# Minibinder substitutions against an Onchocerca BACK domain-containing protein

The target was a BACK domain-containing protein from Onchocerca.

Target sequence, possibly a single domain: MKTMVLVELASQKTDALIQALIIVGSERSIFGGLMARQKIERIAAAKFQDIVQHKLFGSIPPIIFANIISRCDLHIEKEIDVVDAGIAWICQQEKSLISSALVFSRIRSAFLSRGDRNTIQERFKTLPNGEKARILIKYFIFNLN

Starting minibinder sequence: MSEYEEYREVAREALEAFDGGDEEKAREIFARAYADDPEMAEAMFRVFKRFGRIILAALEEIE

A model of the two together, with the target as the first chain:
């Protein structure tokens, strides 16, 4: 695999970025510790809104998604955007509770205002097929981590 | 769901090790649970060190 081509394409096209995230996450014995993986994760953090809207967003491996949302240069307006992304990620494709807990543990609930917490509670109260999401919100967002 | 039983056993064992101050034992528990994935093993060890009680509570709530 030519890692420099993967990084270049990921910087230019969202489809290529998503595929790169899936590849580096599924082949972590090869890409673990490589600079190319770090660059791809940085690009994803910079283009966070684009990847969240992508139809294959839920296919991003949990450890890669957790790394992206843990970055200090994550391009979001408010931490509630990360909560919304985590819910979309769970709902788009079946996830284990354990791998979802990894992702939700990276949400910085201290940055959520009381208004944001109220919004989360109302928005996800009736989320269809969202049992795991509601449980994770209950324990990670409202149970004061 | 019967799959949550295995996760609960791992979580309980790990929390017992953390409560006893045996961080090395907790690391071994996750190394065994994620034997084919050392990066995930380390990630889960760190997550449980900080959030193990709430993860166990979440696992107990799912049926």

All structures and effects on binding were computational predictions, and none was measured.

## Tyrosine 4 to leucine, methionine 40 to valine, phenylalanine 51 to asparagine

Together, these substitutions were predicted to stabilize the complex relative to the starting design, and the candidate became the running best. In the binder's first helix, Tyr4 had lacked a steady partner, whereas Leu4 lay against target Glu131 and Ile135. In its third helix, Val40 kept Met40's contact with target Leu102 and added Pro62 and Ile98. Binder Phe51 had rested on target Ser105 and Phe140, while Asn51 only grazed Leu144.

The pose shifted, bringing binder Glu3 and Tyr7 against target Leu97, with Glu3 hydrogen bonding to its backbone. Binder Asp37 lost its salt bridge to target Arg28, and binder Val47 and Phe48 left target Leu102 and Ile98, respectively. Better nonpolar packing may explain the gain, but no single substitution could be credited.

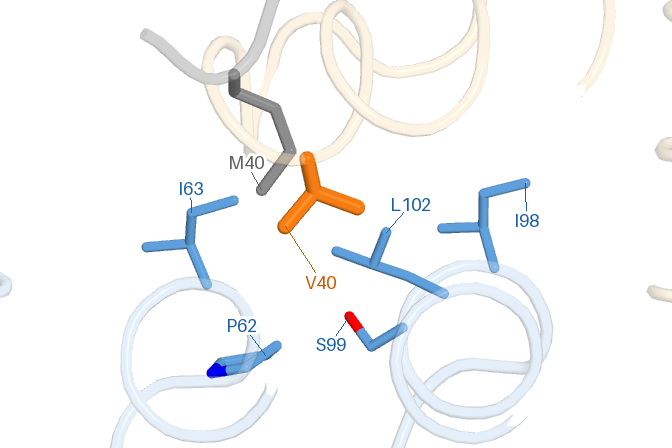
Binder methionine 40 to valine, with the old side chain gray, the new one orange, and target residues including Pro62, Ile98 and Leu102 blue. These views use one predicted model apiece and draw its polar contacts as dashes; only those that persist from model to model count as bonds in the text.

## Tyrosine 34 to phenylalanine, glutamate 39 to valine, glutamate 61 to tyrosine

This candidate came out far behind the running best in the prediction and was dropped. Binder loop residue Tyr34 had touched target Ile98, while binder Glu39 and Glu61 had formed salt bridges with target Arg37 and Lys138, respectively. No reliable pose emerged, possibly because both charge pairs were removed at once.

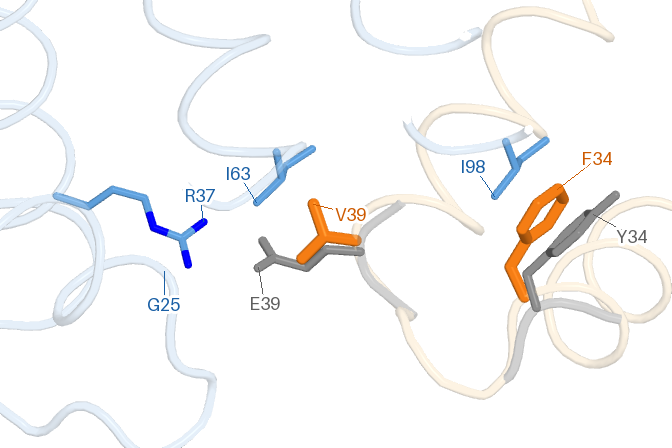
Binder glutamate 39 to valine and tyrosine 34 to phenylalanine, superimposed on the earlier pose near target Arg37, Ile63 and Ile98.

## Isoleucine 54 to asparagine

Asparagine at position 54 was predicted to be very harmful, so the running best stood. Binder Ile54 had only brushed target Phe142 and Asn143, which hardly explained why the candidate could not be placed reliably. Asparagine's poor helix propensity may have weakened the third helix.

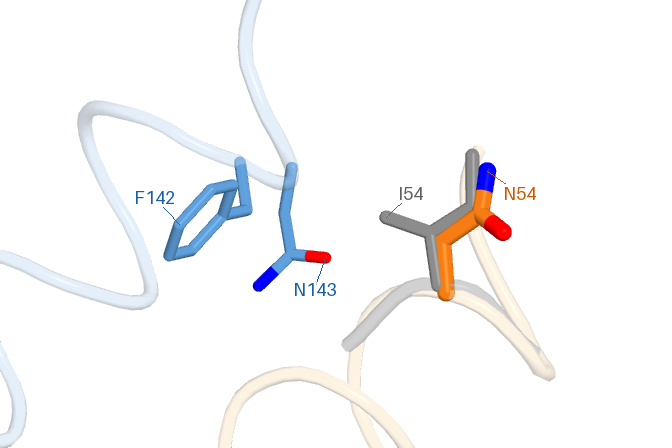
Binder isoleucine 54 to asparagine, overlaid on the earlier pose beside target Phe142 and Asn143.

## Valine 40 to glutamate

Glutamate at position 40 was computed to be strongly unfavorable and was not kept. Binder Val40 had nestled among target Pro62, Ile98 and Leu102. The new pose was uncertain, but burying a carboxylate in that nonpolar patch would probably cost hydration without supplying a partner for the charge.

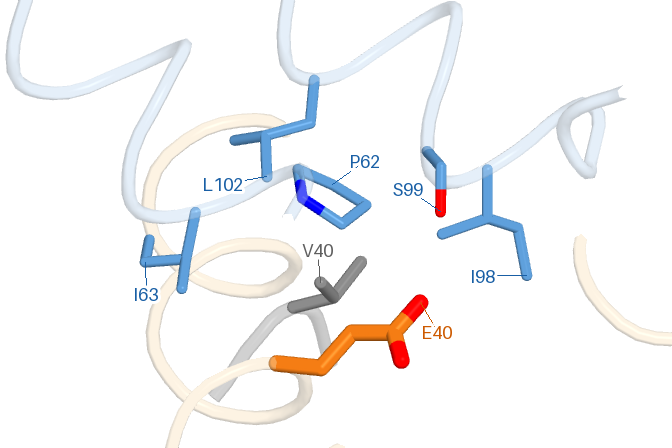
Binder valine 40 to glutamate, with target Pro62, Ile98 and Leu102.

## Valine 47 to threonine

Threonine at position 47 was predicted to destabilize the complex greatly, and valine stayed. Binder Val47, in the third helix, had leaned on target Ser105, whereas the candidate had no dependable pose. Threonine has nearly valine's shape with a hydroxyl replacing a methyl, suggesting that nonpolar character mattered even opposite a serine.

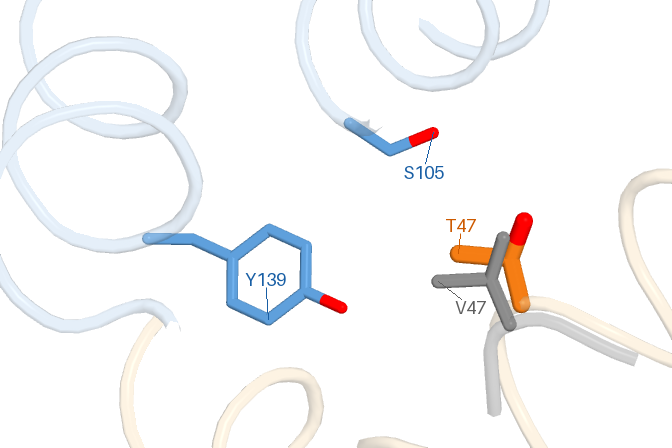
Binder valine 47 to threonine, near target Ser105 and Tyr139.

## Glutamate 3 to leucine, tyrosine 7 to histidine, isoleucine 62 to leucine

These substitutions were predicted to be severely damaging, leaving the running best unchanged. Binder Glu3 had hydrogen bonded to the target's Leu97 backbone and paired with Lys132. Binder Tyr7 had contacted target Leu97, Ile98 and Tyr139, hydrogen bonding to the last, and binder Ile62 had met target Arg134, Ile135 and Lys138. The new arrangement was unresolved. Leucine cannot reproduce glutamate's polar bonds and histidine is shorter than tyrosine, but neither effect was isolated.

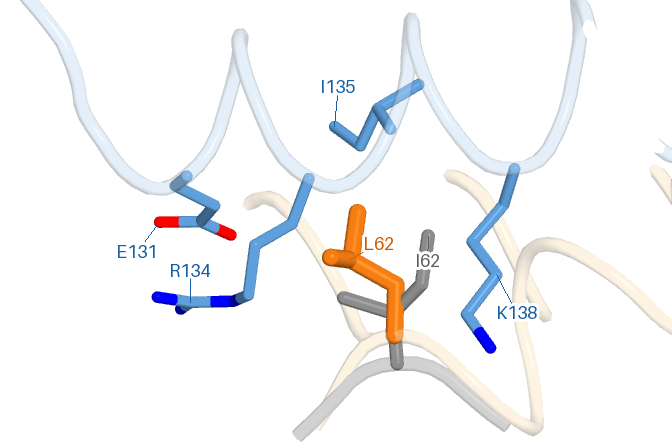
Binder isoleucine 62 to leucine, superimposed on the earlier pose by target Arg134, Ile135 and Lys138.

## Tyrosine 7 to tryptophan, alanine 43 to leucine, isoleucine 55 to alanine

In the prediction, this combination came out far behind the running best and was discarded. Binder Tyr7 and Ile55 had both touched target Tyr139, and binder Ala43 had sat against target Leu102. Without a trustworthy pose, crowding by the two larger side chains and lost packing from the smaller one were both plausible causes.

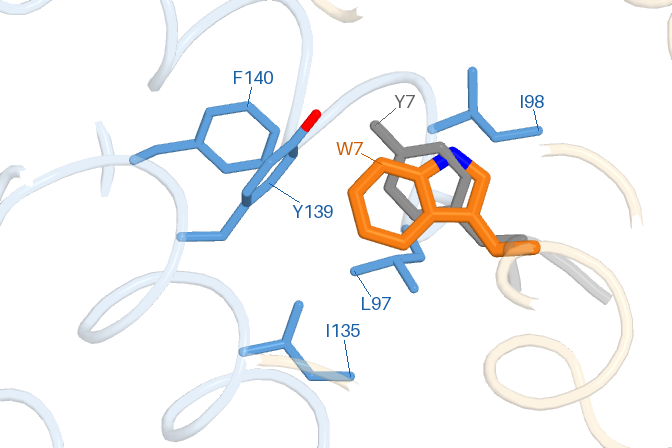
Binder tyrosine 7 to tryptophan, with target Leu97, Ile98 and Tyr139.

## Isoleucine 55 to alanine

On its own, alanine at position 55 was computed to be highly unfavorable, so isoleucine remained. The candidate could not be positioned with confidence, perhaps because a methyl group could not replace binder Ile55 against target Tyr139. This substitution could have accounted for the preceding result, though that did not clear its two companions.

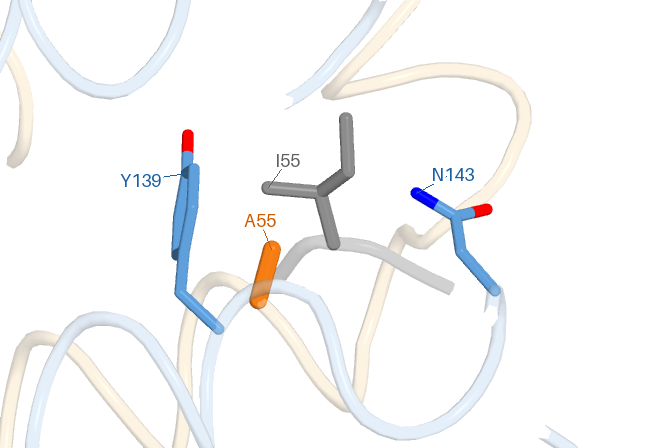
Binder isoleucine 55 to alanine, beside target Tyr139 and Asn143.

## Alanine 58 to leucine

Leucine at position 58 was predicted to destabilize the complex markedly and was set aside. Binder Ala58, late in the third helix, had lain against target Lys138. No clear binding mode emerged with leucine, which may have been too bulky for such a close approach.

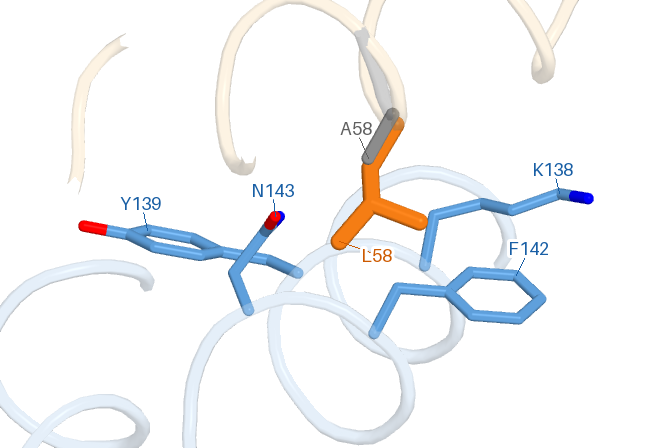
Binder alanine 58 to leucine, overlaid on the earlier pose near target Lys138, Tyr139 and Phe142.

## Glutamate 39 to aspartate

Aspartate at position 39 was predicted to be very damaging, and the running best held. Binder Glu39 had paired with target Arg37 while resting on Ile63. Aspartate keeps the charge but is one methylene shorter, so reach and packing may both have suffered, although the uncertain pose could not confirm this.

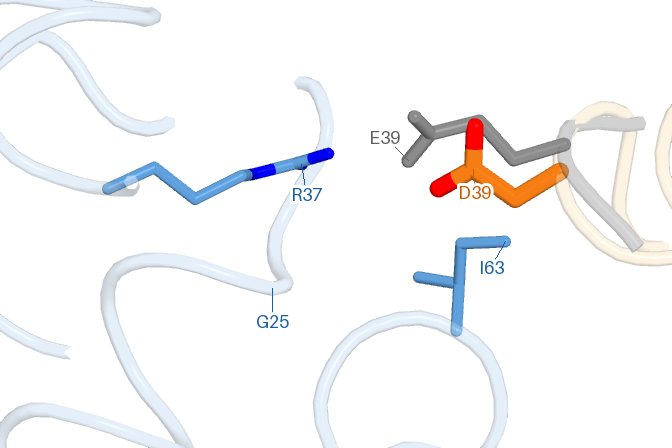
Binder glutamate 39 to aspartate, superimposed on the earlier pose beside target Arg37 and Ile63.

## Isoleucine 62 to asparagine

With asparagine at position 62, the candidate came out far behind in the prediction and was dropped. Ile62, in the binder's terminal loop, had covered target Arg134, Ile135 and Lys138. The new placement was unreliable. A small amide was probably a poor match for Ile135 and the hydrocarbon stems of its basic neighbors.

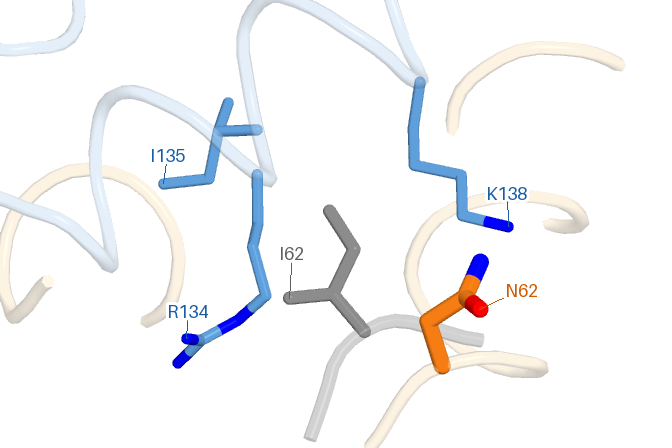
Binder isoleucine 62 to asparagine, overlaid on the earlier pose with target Arg134, Ile135 and Lys138.

## Asparagine 51 to aspartate, isoleucine 55 to tyrosine, isoleucine 62 to leucine

This set was computed to be strongly unfavorable against the running best and was not adopted. Binder Asn51 had only skimmed target Leu144, whereas binder Ile55 had engaged target Tyr139 and binder Ile62 the surface around target Ile135. No credible pose was available to distinguish the effects of a new charge, a larger ring and altered branching.

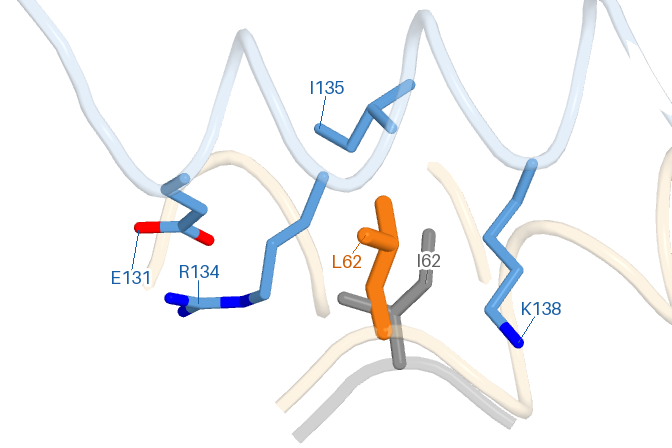
Binder isoleucine 62 to leucine, placed in the earlier pose near target Glu131, Arg134, Ile135 and Lys138.

## Glutamate 3 to threonine, alanine 43 to leucine, isoleucine 54 to valine

The three substitutions were predicted to be very harmful together, and none was carried forward. Threonine was probably too short to replace binder Glu3 at target Ser96 and Leu97, and lacked the charge to pair with Lys132. Binder Leu43 might have crowded target Leu102, and valine suits helices less well than isoleucine. The pose was too uncertain to assign a cause.

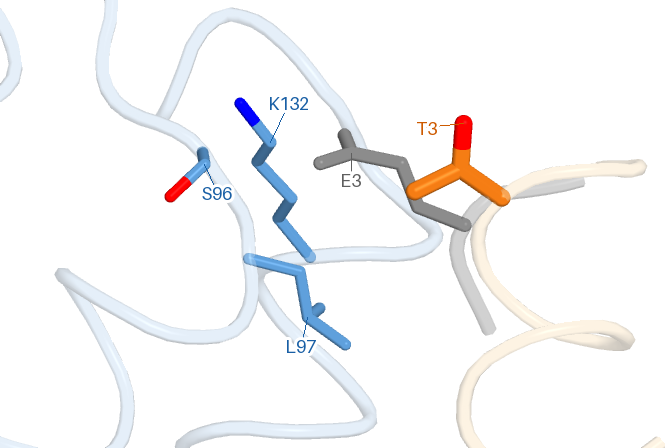
Binder glutamate 3 to threonine, superimposed on the earlier pose by target Ser96, Leu97 and Lys132.

## Isoleucine 54 to lysine

Lysine at position 54 was predicted to be advantageous, and this candidate became the running best. Binder Ile54 had made glancing contact with target Phe142 and Asn143, while Lys54 had no persistent partner, so contacts did not explain the gain. A charged, helix-friendly side chain may simply have suited this peripheral position.

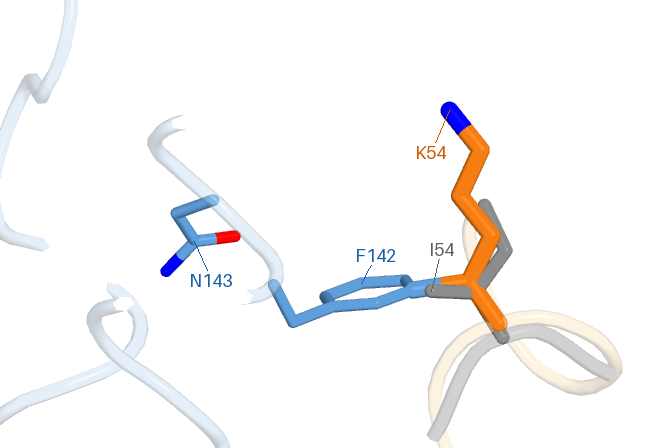
Binder isoleucine 54 to lysine, near target Phe142 and Asn143.

## Leucine 4 to phenylalanine, tyrosine 7 to glutamate, glutamate 39 to aspartate

Against the new running best, this candidate came out far behind in the prediction and was discarded. Binder Leu4 had fitted against target Leu97, Glu131 and Ile135, and binder Tyr7 had spanned target Leu97, Ile98 and Tyr139. No convincing pose remained. Extra bulk and charge may have disturbed this largely nonpolar patch, but binder Asp39 had already been predicted to be damaging alone.

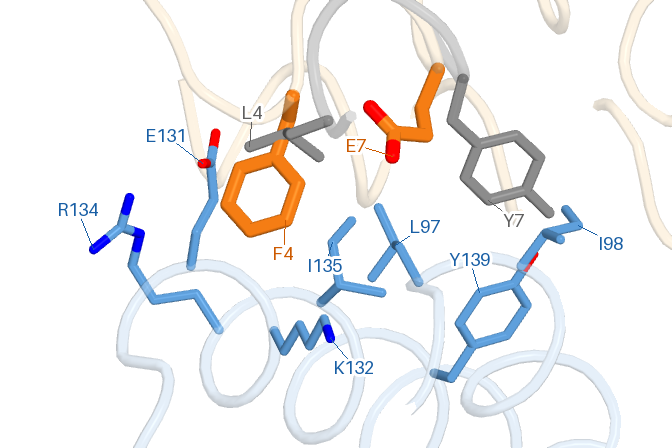
Binder tyrosine 7 to glutamate and leucine 4 to phenylalanine, overlaid on the earlier pose with target Leu97, Ile98, Ile135 and Tyr139.

## Tyrosine 34 to isoleucine, methionine 44 to tryptophan, valine 47 to asparagine

This combination was predicted to destabilize the complex greatly, so the running best stood. Binder Ile34 kept Tyr34's contact with target Ile98. Binder Trp44 retained Met44's contacts with target Ile98, Ala101 and Leu102, reached Phe140 and hydrogen bonded to the Ile98 backbone. Binder Asn47 replaced packing against target Ser105 with a hydrogen bond.

Elsewhere, binder Tyr7 lost both its hydrogen bond and its packing with target Tyr139, and binder Val40 lost target Ile98. The new bonds apparently did not repay those losses or the cost of taking polar groups out of water.

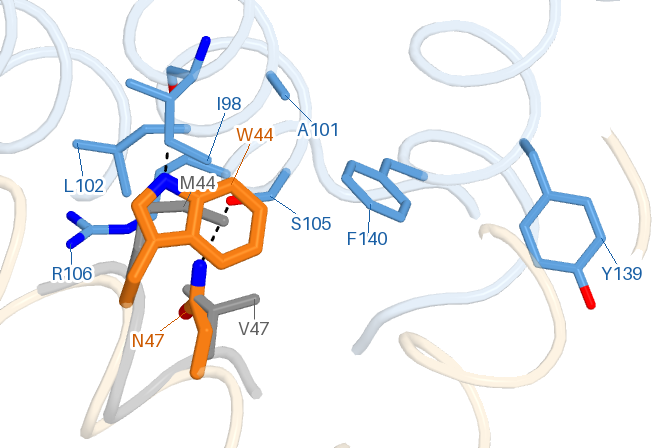
Binder methionine 44 to tryptophan and valine 47 to asparagine, with target Ile98, Leu102, Ser105 and Phe140.

## Lysine 54 to tryptophan

Tryptophan at position 54 was computed to be highly unfavorable, and lysine was retained. Binder Lys54 had no steady contact to lose, so contacts did not account for the poorly defined pose. Lysine favors helices more than isoleucine, asparagine, valine or tryptophan and was the only charged residue tried here; either property might have mattered.

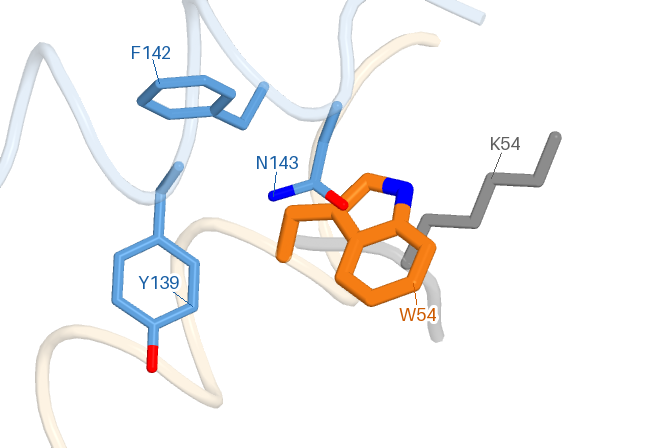
Binder lysine 54 to tryptophan, beside target Tyr139, Phe142 and Asn143.

## Leucine 4 to glutamine

Glutamine at position 4 was predicted to be severely damaging and was not kept. Binder Leu4 had bridged target Leu97, Glu131 and Ile135. In a different pose, Gln4 touched target Ser96 and hydrogen bonded to the Leu97 backbone. That polar bond seemed a poor exchange for leucine's hydrophobic fit between two target helices.

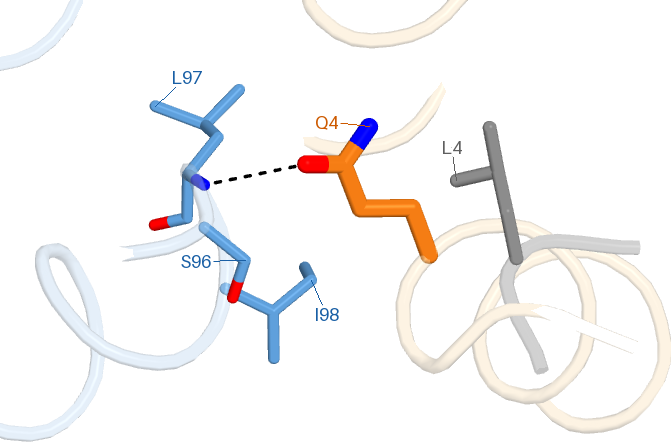
Binder leucine 4 to glutamine, with the old binder superimposed on the new pose near target Ser96, Leu97 and Ile98.

## The final design and its substitutions

The best design overall combined tyrosine 4 to leucine, methionine 40 to valine, phenylalanine 51 to asparagine and isoleucine 54 to lysine. It came out far ahead of the starting design in the prediction, with a confidently modelled interface.

Final sequence: MSELEEYREVAREALEAFDGGDEEKAREIFARAYADDPEVAEAMFRVFKRNGRKILAALEEIE

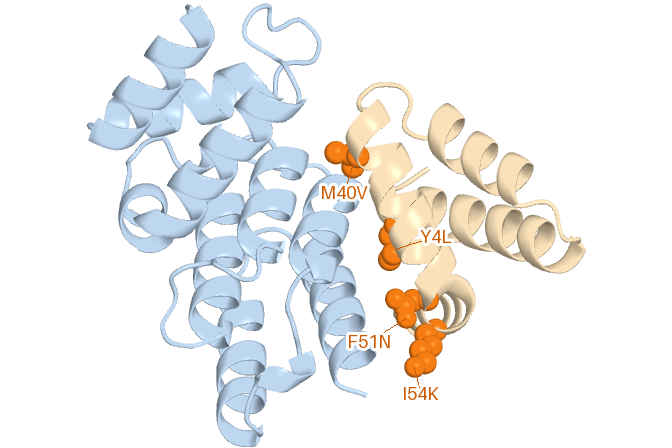
The whole final complex, with the target pale blue, the binder pale orange and side chains that differ from the start as orange spheres.

## What the predictions favored

The predictions favored nonpolar coverage of target Leu97, Ile98, Leu102, Ile135 and Tyr139. The binder's first helix supplied aliphatic Leu4 and aromatic Tyr7, which also hydrogen bonded to target Tyr139. Its third helix contributed hydrophobic Val40, Met44, Val47 and Ile55, flanked by loop residues Tyr34 and Ile62. A small side chain was preferred at binder position 58 and possibly at 43. Binder positions 3, 7, 34, 43, 44, 51 and 61 were changed only in combinations, so their individual needs remained less certain.

Around this core, binder Glu39 and Glu61 paired with target Arg37 and Lys138, and binder Glu3 hydrogen bonded to the backbone of target Leu97. Lysine was favored at binder position 54 despite having no steady partner.

The predictions argued against polar replacements at binder positions 4, 40, 47 and 62, against shortening Glu39 or Ile55, against enlarging Ala58, and against asparagine or tryptophan at 54. They favored preserving close hydrophobic packing over trading it for new hydrogen bonds.